# Shaping a nanobody against a palmitoyl-protein hydrolase

The starting design is a 120-residue nanobody that sits across helices and neighboring loops of its target, a palmitoyl-protein hydrolase from Bilateria, possibly a single domain of it. All structures and binding changes here are computed, and none is confirmed by measurement.

Target sequence: MCFYIYIFSPFSIDKISKVTSPVLVIHGTEDEVIDFSHGLALYERCQRPVEPLWVEGAGHNDVELYGQYLERLKQFVAHEIVNL

Starting design: QVQLQESGGGLVQAGGSLRLSCAASGSISSKDLMGWYRQAPGKQRELLASIYGDKYTRYADSVKDRFTISRDNAKNTVYLQINSLKPEDTAVYYCNSRGFLGYGGYEDYWGQGTQVTVSS

Folding the sequences together gives this model.
Amino acid sequence: MCFYIYIFSPFSIDKISKVTSPVLVIHGTEDEVIDFSHGLALYERCQRPVEPLWVEGAGHNDVELYGQYLERLKQFVAHEIVNL
Amino acid sequence: QVQLQESGGGLVQAGGSLRLSCAASGSISSKDLMGWYRQAPGKQRELLASIYGDKYTRYADSVKDRFTISRDNAKNTVYLQINSLKPEDTAVYYCNSRGFLGYGGYEDYWGQGTQVTVSS
Repeated sequence: MCFYIYIFSPFSIDKISKVTSPVLVIHGTEDEVIDFSHGLALYERCQRPVEPLWVEGAGHNDVELYGQYLERLKQFVAHEIVNL
Repeated sequence: QVQLQESGGGLVQAGGSLRLSCAASGSISSKDLMGWYRQAPGKQRELLASIYGDKYTRYADSVKDRFTISRDNAKNTVYLQINSLKPEDTAVYYCNSRGFLGYGGYEDYWGQGTQVTVSS
């Protein structure tokens, strides 16, 4: 069972095009450390993207404080376990 | 279902400008990621610009200083302003929207395309 979750990581852009498993991209729209455009770029380069989570208003370290973050993670993990 | 219709293409001299429009109808959200692509004969379709919401944009390096994407949610329309055009910008320009089908995947919606021809 393999799937990937990429949260505001610039290093992952170099490797994302090689990932063949489902990928969930999560990024805060107000991220001042890693600009939101990097999340968009990761998503656009994925081979197998699932619906991304763009956390409107969230900064770099704030994303996990939003309720939609935990809910999206639960959905993604549950879905990928069921579809193995 | 979503229907996308591009307009605004045409013949333009090098150095000129055009404003492309993509009118959307059907079930499209202001939070869908919209994009502009182009495809020249014999080449792969390439992403030029994308917009999330009404202000979060991304551009291909080849066009970032010359092209501007924008969105008018009241009109369900996405625009691409293309300036300082060069003969190598000659292509069919396509509008795209991606709709997600729950966990089951996604579906890309494309317009018919609008031809841009840049003469030297």

Numbering is sequential along each chain. The binder's CDR2 loop lays Tyr52, Tyr56 and Arg58 around target Phe36 and Leu40, while binder Leu33, Leu47 and Ser50 gather at target Glu44. In CDR3, Phe100 rests against target Tyr43 and Val50 through Pro52, and Tyr103 reaches target Gln75 and His79.

Each round is compared with the working design, the best one so far.

## The central helix and its flanking loops

Problem 1. Should I prioritize S50L when choosing which binders to make?

Solution. Yes, predicted binding rises. Binder Ser50 hydrogen-bonds to target Glu44, whereas leucine nestles against target Leu40 and Glu44, plausibly burying more nonpolar surface. Binder Arg58 loses its salt bridge to that glutamate, but binder Tyr37 gains a hydrogen bond to it, and binder Arg98 bonds to the backbone of target Tyr43. S50L enters the working design.

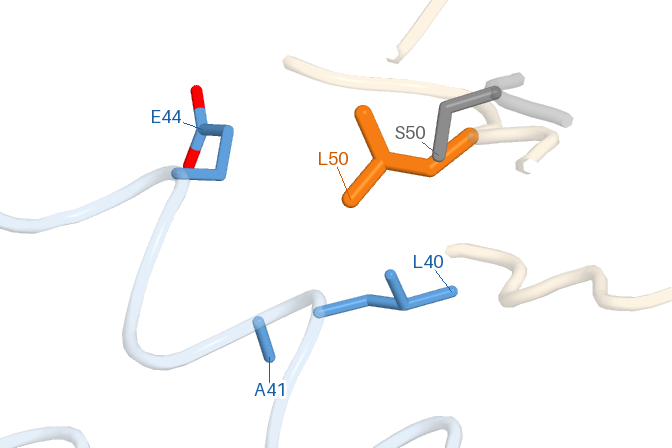
S50L beside target Leu40, Ala41 and Glu44, with the old side chain gray, the new one orange and target residues blue. These views use one predicted model apiece and draw its polar contacts as dashes; the text counts only contacts that most of the models share.

Problem 2. Is Y52F+T57G worth synthesizing for tighter binding?

Solution. Probably not; predicted binding looks unchanged. Binder Phe52 keeps target Phe36 and Trp54 but trades Leu40 for Thr29 and Glu56, while position 57 only grazes the target either way. Gains and losses nearby may cancel. The pair is set aside.

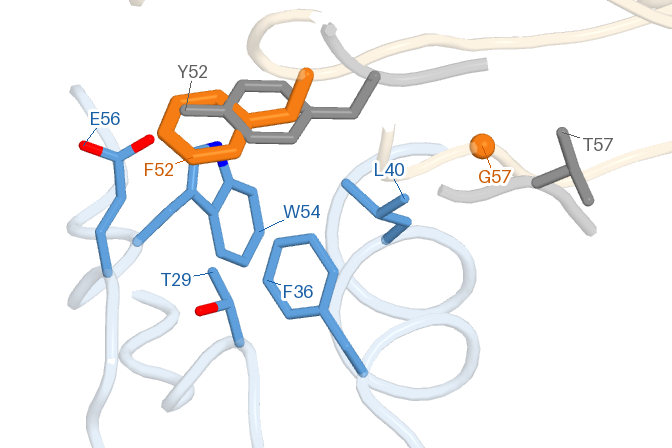
Y52F+T57G with target Thr29, Phe36, Leu40, Trp54 and Glu56.

Problem 3. Does Y56F+R58I bind better or worse than the working design?

Solution. Worse; modelled binding drops. Binder Phe56 lacks the hydroxyl that bonds to target Glu30. Binder Ile58 spreads along the helix but cannot replace arginine's hydrogen bond to the backbone of target Ser37. Lost polar contacts may outweigh the added packing, though neither substitution is isolated.

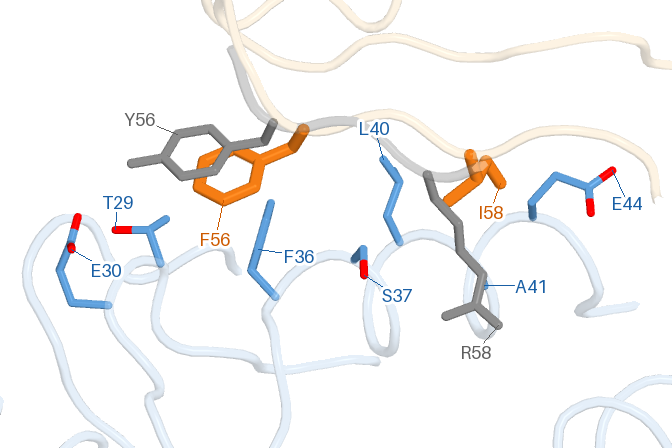
Y56F+R58I near target Glu30, Phe36, Ser37 and Ala41.

Problem 4. Does L50E raise binding?

Solution. No, it sharply lowers predicted binding. Binder Leu50 lies against target Leu40 and Glu44, and the variant cannot be placed reliably. A likely cause is a carboxylate buried next to another negative charge.

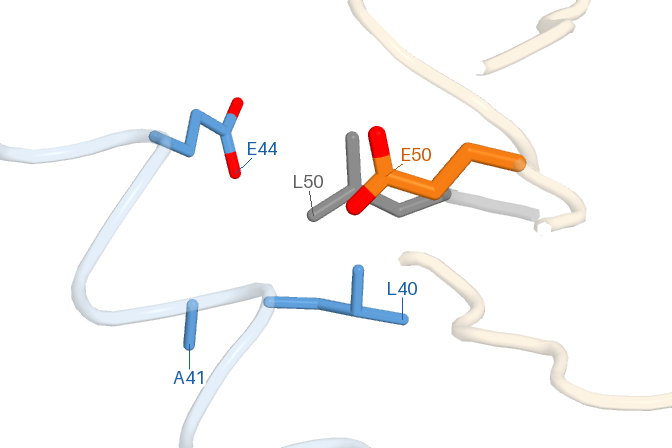
L50E beside target Leu40, Ala41 and Glu44.

## CDR3 and the end of the central helix

Problem 5. Should I prioritize R98E?

Solution. No, computed binding falls steeply. Binder Arg98 leans on target Tyr43 and hydrogen-bonds to its backbone; with glutamate, no convincing complex emerges. Glutamate cannot donate that bond and is probably repelled by target Glu44.

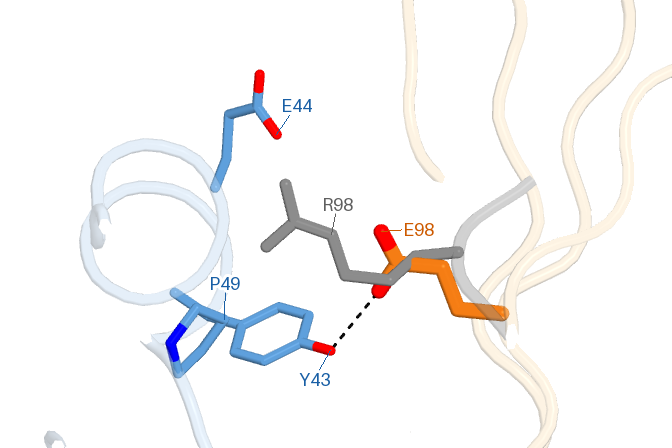
R98E near target Tyr43, Glu44 and Pro49.

Problem 6. Is F100H+Y103R worth synthesizing?

Solution. Likely yes; predicted binding improves. Of phenylalanine's partners, binder His100 retains only target Glu51. Binder Arg103 finds no stable partner, whereas tyrosine reaches target Arg72, Gln75, Phe76 and His79. Binder Arg98 gains contact with target Glu44, but the contacts do not readily explain the improvement. Both substitutions are carried forward, with neither credited alone.

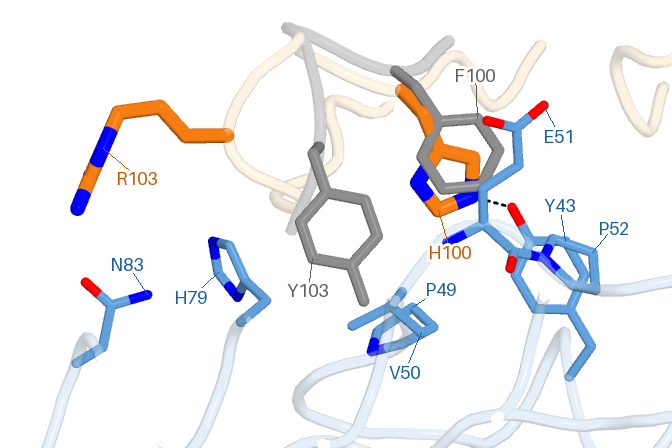
F100H+Y103R with target Tyr43, Glu51, Pro52 and His79.

Problem 7. If I order L50I, should I expect better or worse binding?

Solution. Worse; predicted binding drops. Isoleucine touches target Leu40 and Glu44 just as leucine does, so the contacts offer no explanation. Branching closer to the backbone may fit less comfortably.

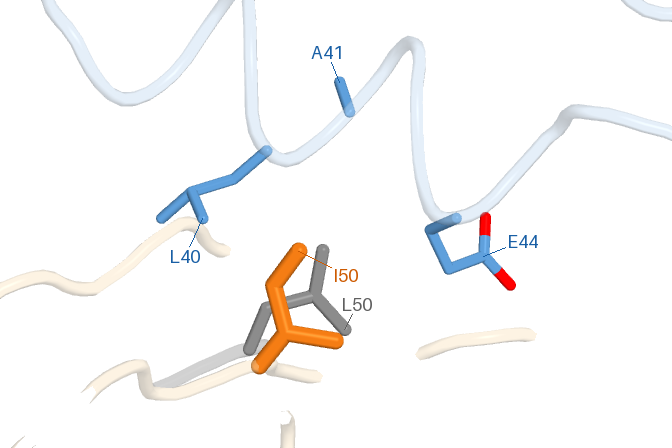
L50I beside target Leu40, Ala41 and Glu44.

Problem 8. Does R98W+H100L raise binding?

Solution. No, modelled binding is far weaker. In the working design, Arg98 bonds to the backbones of target Tyr43 and Glu44, and His100 touches target Glu51. The variant has no dependable placement. Bulky tryptophan may be unable to mimic arginine, but this round cannot separate the substitutions.

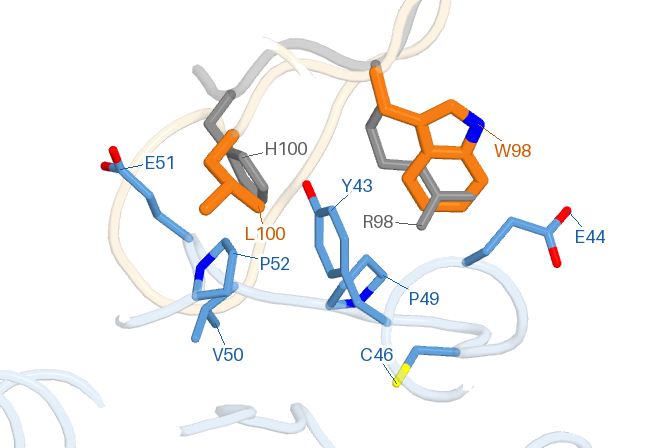
R98W+H100L laid onto the earlier design's pose, near target Tyr43, Glu44 and Glu51.

Problem 9. Should H100P+Y106A be a priority?

Solution. No, predicted binding falls. Binder Pro100 loses histidine's contact with target Glu51, and binder Ala106 touches target Tyr43 instead of Pro49. Proline may distort the loop, or the missing aromatic ring may matter.

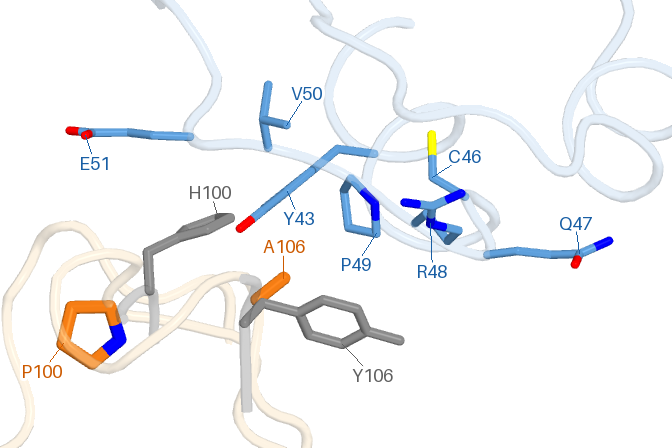
H100P+Y106A with target Tyr43, Pro49 and Glu51.

Problem 10. Is R98L worth making for tighter binding?

Solution. No, it is expected to bind far worse. Leucine's side chain cannot make arginine's hydrogen bonds to the backbones of target Tyr43 and Glu44, and the complex becomes uncertain. Since a neutral residue also fares badly here, repulsion is probably only part of the trouble with R98E.

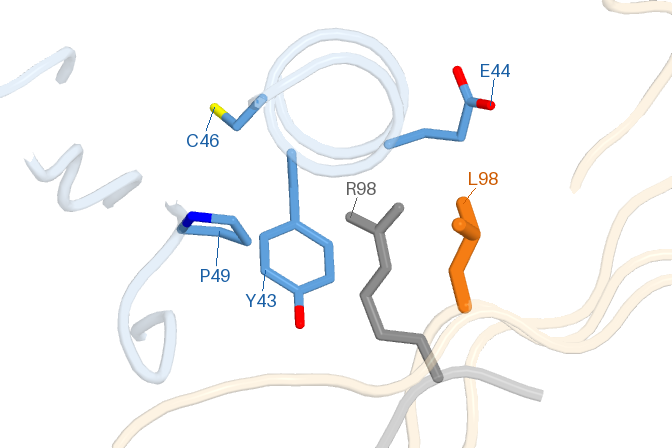
R98L near target Tyr43, Glu44, Cys46 and Pro49.

Problem 11. Does H100L alone bind better or worse than the working design?

Solution. Neither; predicted binding is about the same. Leucine keeps target Glu51 and adds Tyr43, Pro49 and Val50, while binder Lys31 gains a salt bridge to that glutamate. Losses at binder Tyr52 and Tyr56 may offset this. His100 stays, and the result points to R98W as the cause of the drop in round 8.

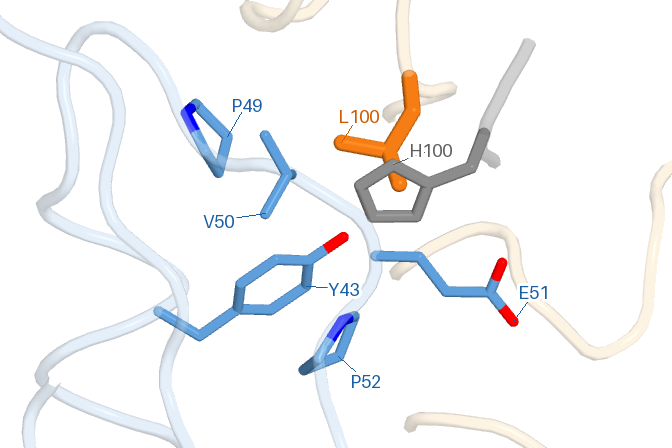
H100L with target Tyr43, Pro49, Val50 and Glu51.

## The target's C-terminal helix

Problem 12. Does G104W raise binding?

Solution. It does, by prediction. Binder Gly104 has no lasting contact, whereas tryptophan settles against target Val50, Arg72, Gln75, Phe76 and His79. Its broad ring plausibly covers surface that glycine leaves bare. Binder Arg103 also forms a backbone-to-backbone hydrogen bond with target Glu51, although it approaches the like charge of target Arg72. G104W joins the working design.

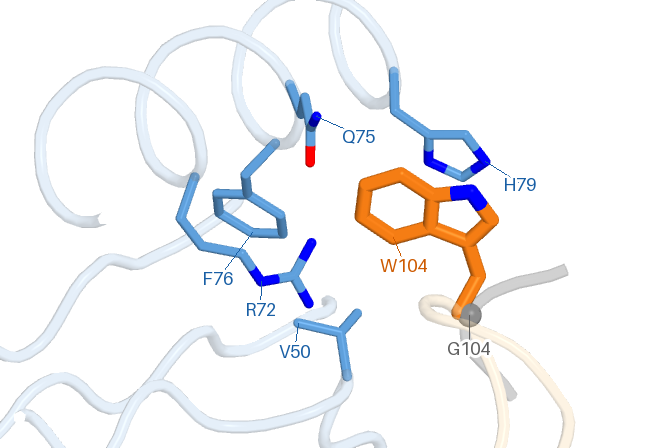
G104W with target Val50, Arg72, Gln75, Phe76 and His79.

## The CDR2 edge

Problem 13. Should I prioritize Y56Q?

Solution. No, computed binding falls. Binder Tyr56 rests on target Thr29 and Phe36 and hydrogen-bonds to Glu30. Glutamine still touches target Phe36 but bonds to the Thr29 backbone instead. A flexible amide probably covers this patch less well than a ring.

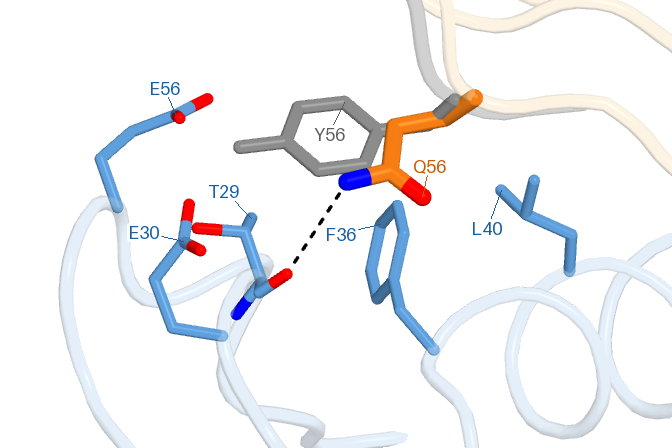
Y56Q near target Thr29, Glu30 and Phe36.

Problem 14. Is Y52L+Y56F worth synthesizing?

Solution. Probably not; modelled binding looks unchanged. Binder Leu52 and Phe56 preserve the tyrosines' packing while losing their hydrogen bonds to target Glu56 and Glu30, respectively. Packing thus seems to matter more than the hydroxyls, which casts suspicion on R58I in round 3. Both tyrosines stay.

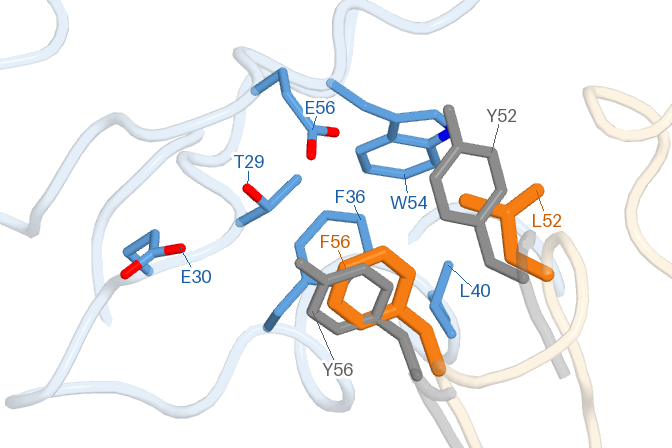
Y52L+Y56F with target Glu30, Phe36, Leu40, Trp54 and Glu56.

Problem 15. Would T57K bind better or worse?

Solution. Neither; the prediction is about the same. Threonine and lysine both merely brush target Ser37, so the added charge apparently has little to act on. Binder Thr57 stays.

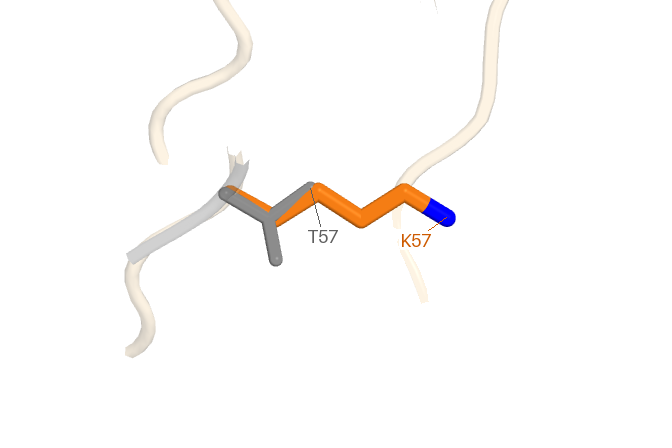
T57K, with no target residue close enough to be drawn.

## CDR1 and the surroundings of the central helix

Problem 16. Does K31P raise binding?

Solution. It doesn't; predicted binding is flat. Binder Lys31 forms a salt bridge with target Glu56 in the starting design, but by now neither it nor proline holds a steady contact, so there is probably little to lose. K31P is not kept.

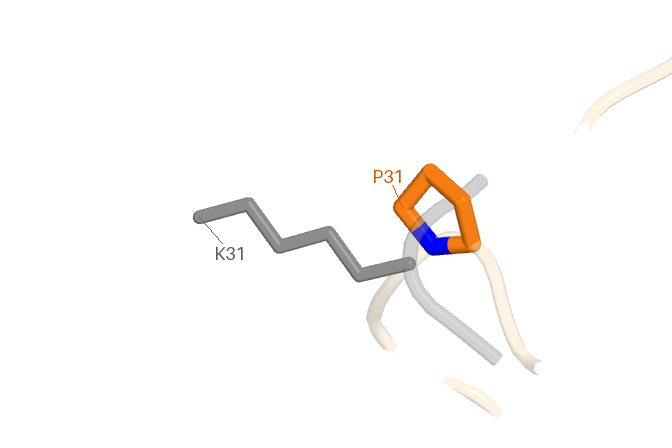
K31P, with no target residue near enough to show.

Problem 17. Should I prioritize L33A?

Solution. No, predicted binding falls sharply. Binder Leu33 presses against target Tyr43, which alanine fails to reach, and binder Arg98 loses its packing against target Glu44. Leucine may both cover the tyrosine and support the arginine.

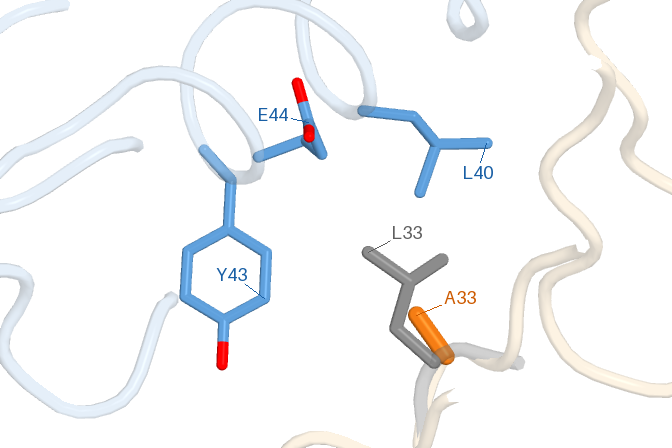
L33A near target Leu40, Tyr43 and Glu44.

Problem 18. Is Y106V worth making?

Solution. Probably not; computed binding looks unchanged. Valine keeps tyrosine's contact with target Pro49 and adds target Tyr43, suggesting that a smaller nonpolar side chain suffices. Binder Tyr106 stays.

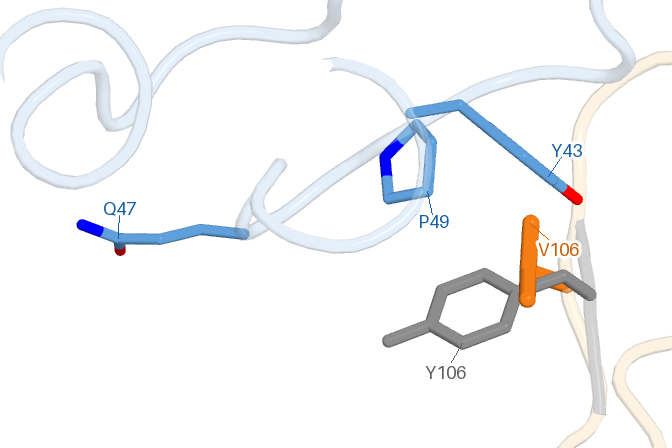
Y106V with target Tyr43, Gln47 and Pro49.

Problem 19. Does L50V+Y56F bind better or worse than the working design?

Solution. Far worse, by prediction. Binder Val50 loses target Leu40 and only skims Glu44, while binder Phe56 gives up the hydrogen bond to target Glu30. Binder Tyr37 also stops packing against target Glu44. Because Y56F is tolerated in round 14, the shortened side chain at position 50 is the likelier cause, though it is not tested alone.

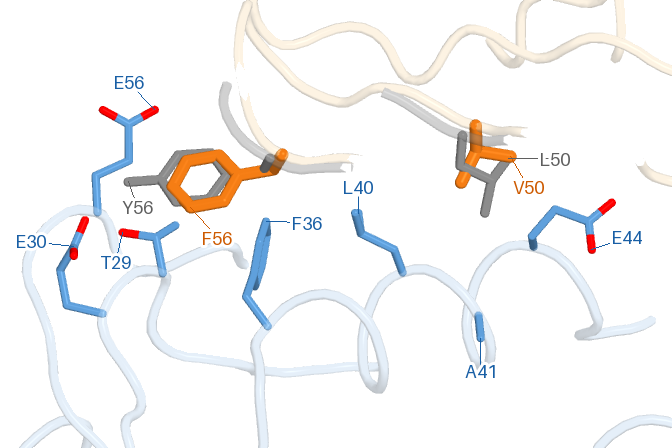
L50V+Y56F with target Glu30, Phe36, Leu40 and Glu44.

## The whole interface

The best design overall is S50L+F100H+Y103R+G104W. It is predicted to bind far better than the starting design, with moderate confidence in the modelled interface.

Final design: QVQLQESGGGLVQAGGSLRLSCAASGSISSKDLMGWYRQAPGKQRELLALIYGDKYTRYADSVKDRFTISRDNAKNTVYLQINSLKPEDTAVYYCNSRGHLGRWGYEDYWGQGTQVTVSS

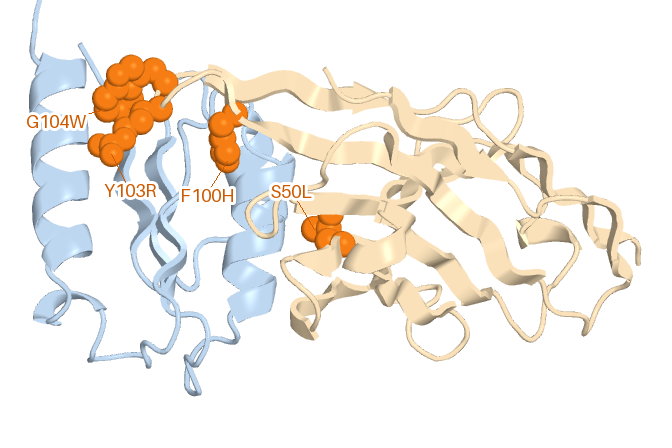
The final complex, with the target pale blue, the binder pale orange and side chains that differ from the start as orange spheres.

The predictions favor a binder that fits closely around target Leu40, Tyr43 and Glu44. That means leucines at binder positions 33 and 50, plus an arginine at 98 to hydrogen-bond to the target backbone. They also favor tryptophan at binder position 104, against the target's C-terminal helix, and binder His100 and Arg103 as a pair.

Around target Phe36, the predictions favor a sizeable hydrophobic side chain at binder position 52 and an aromatic ring at 56, with binder Arg58 probably best retained. Binder positions 31, 57 and 106 tolerate some change. The substitutions to avoid are those that shorten Leu33, replace Arg98, swap the ring at 56 for an amide, or put an acidic or beta-branched side chain at binder position 50.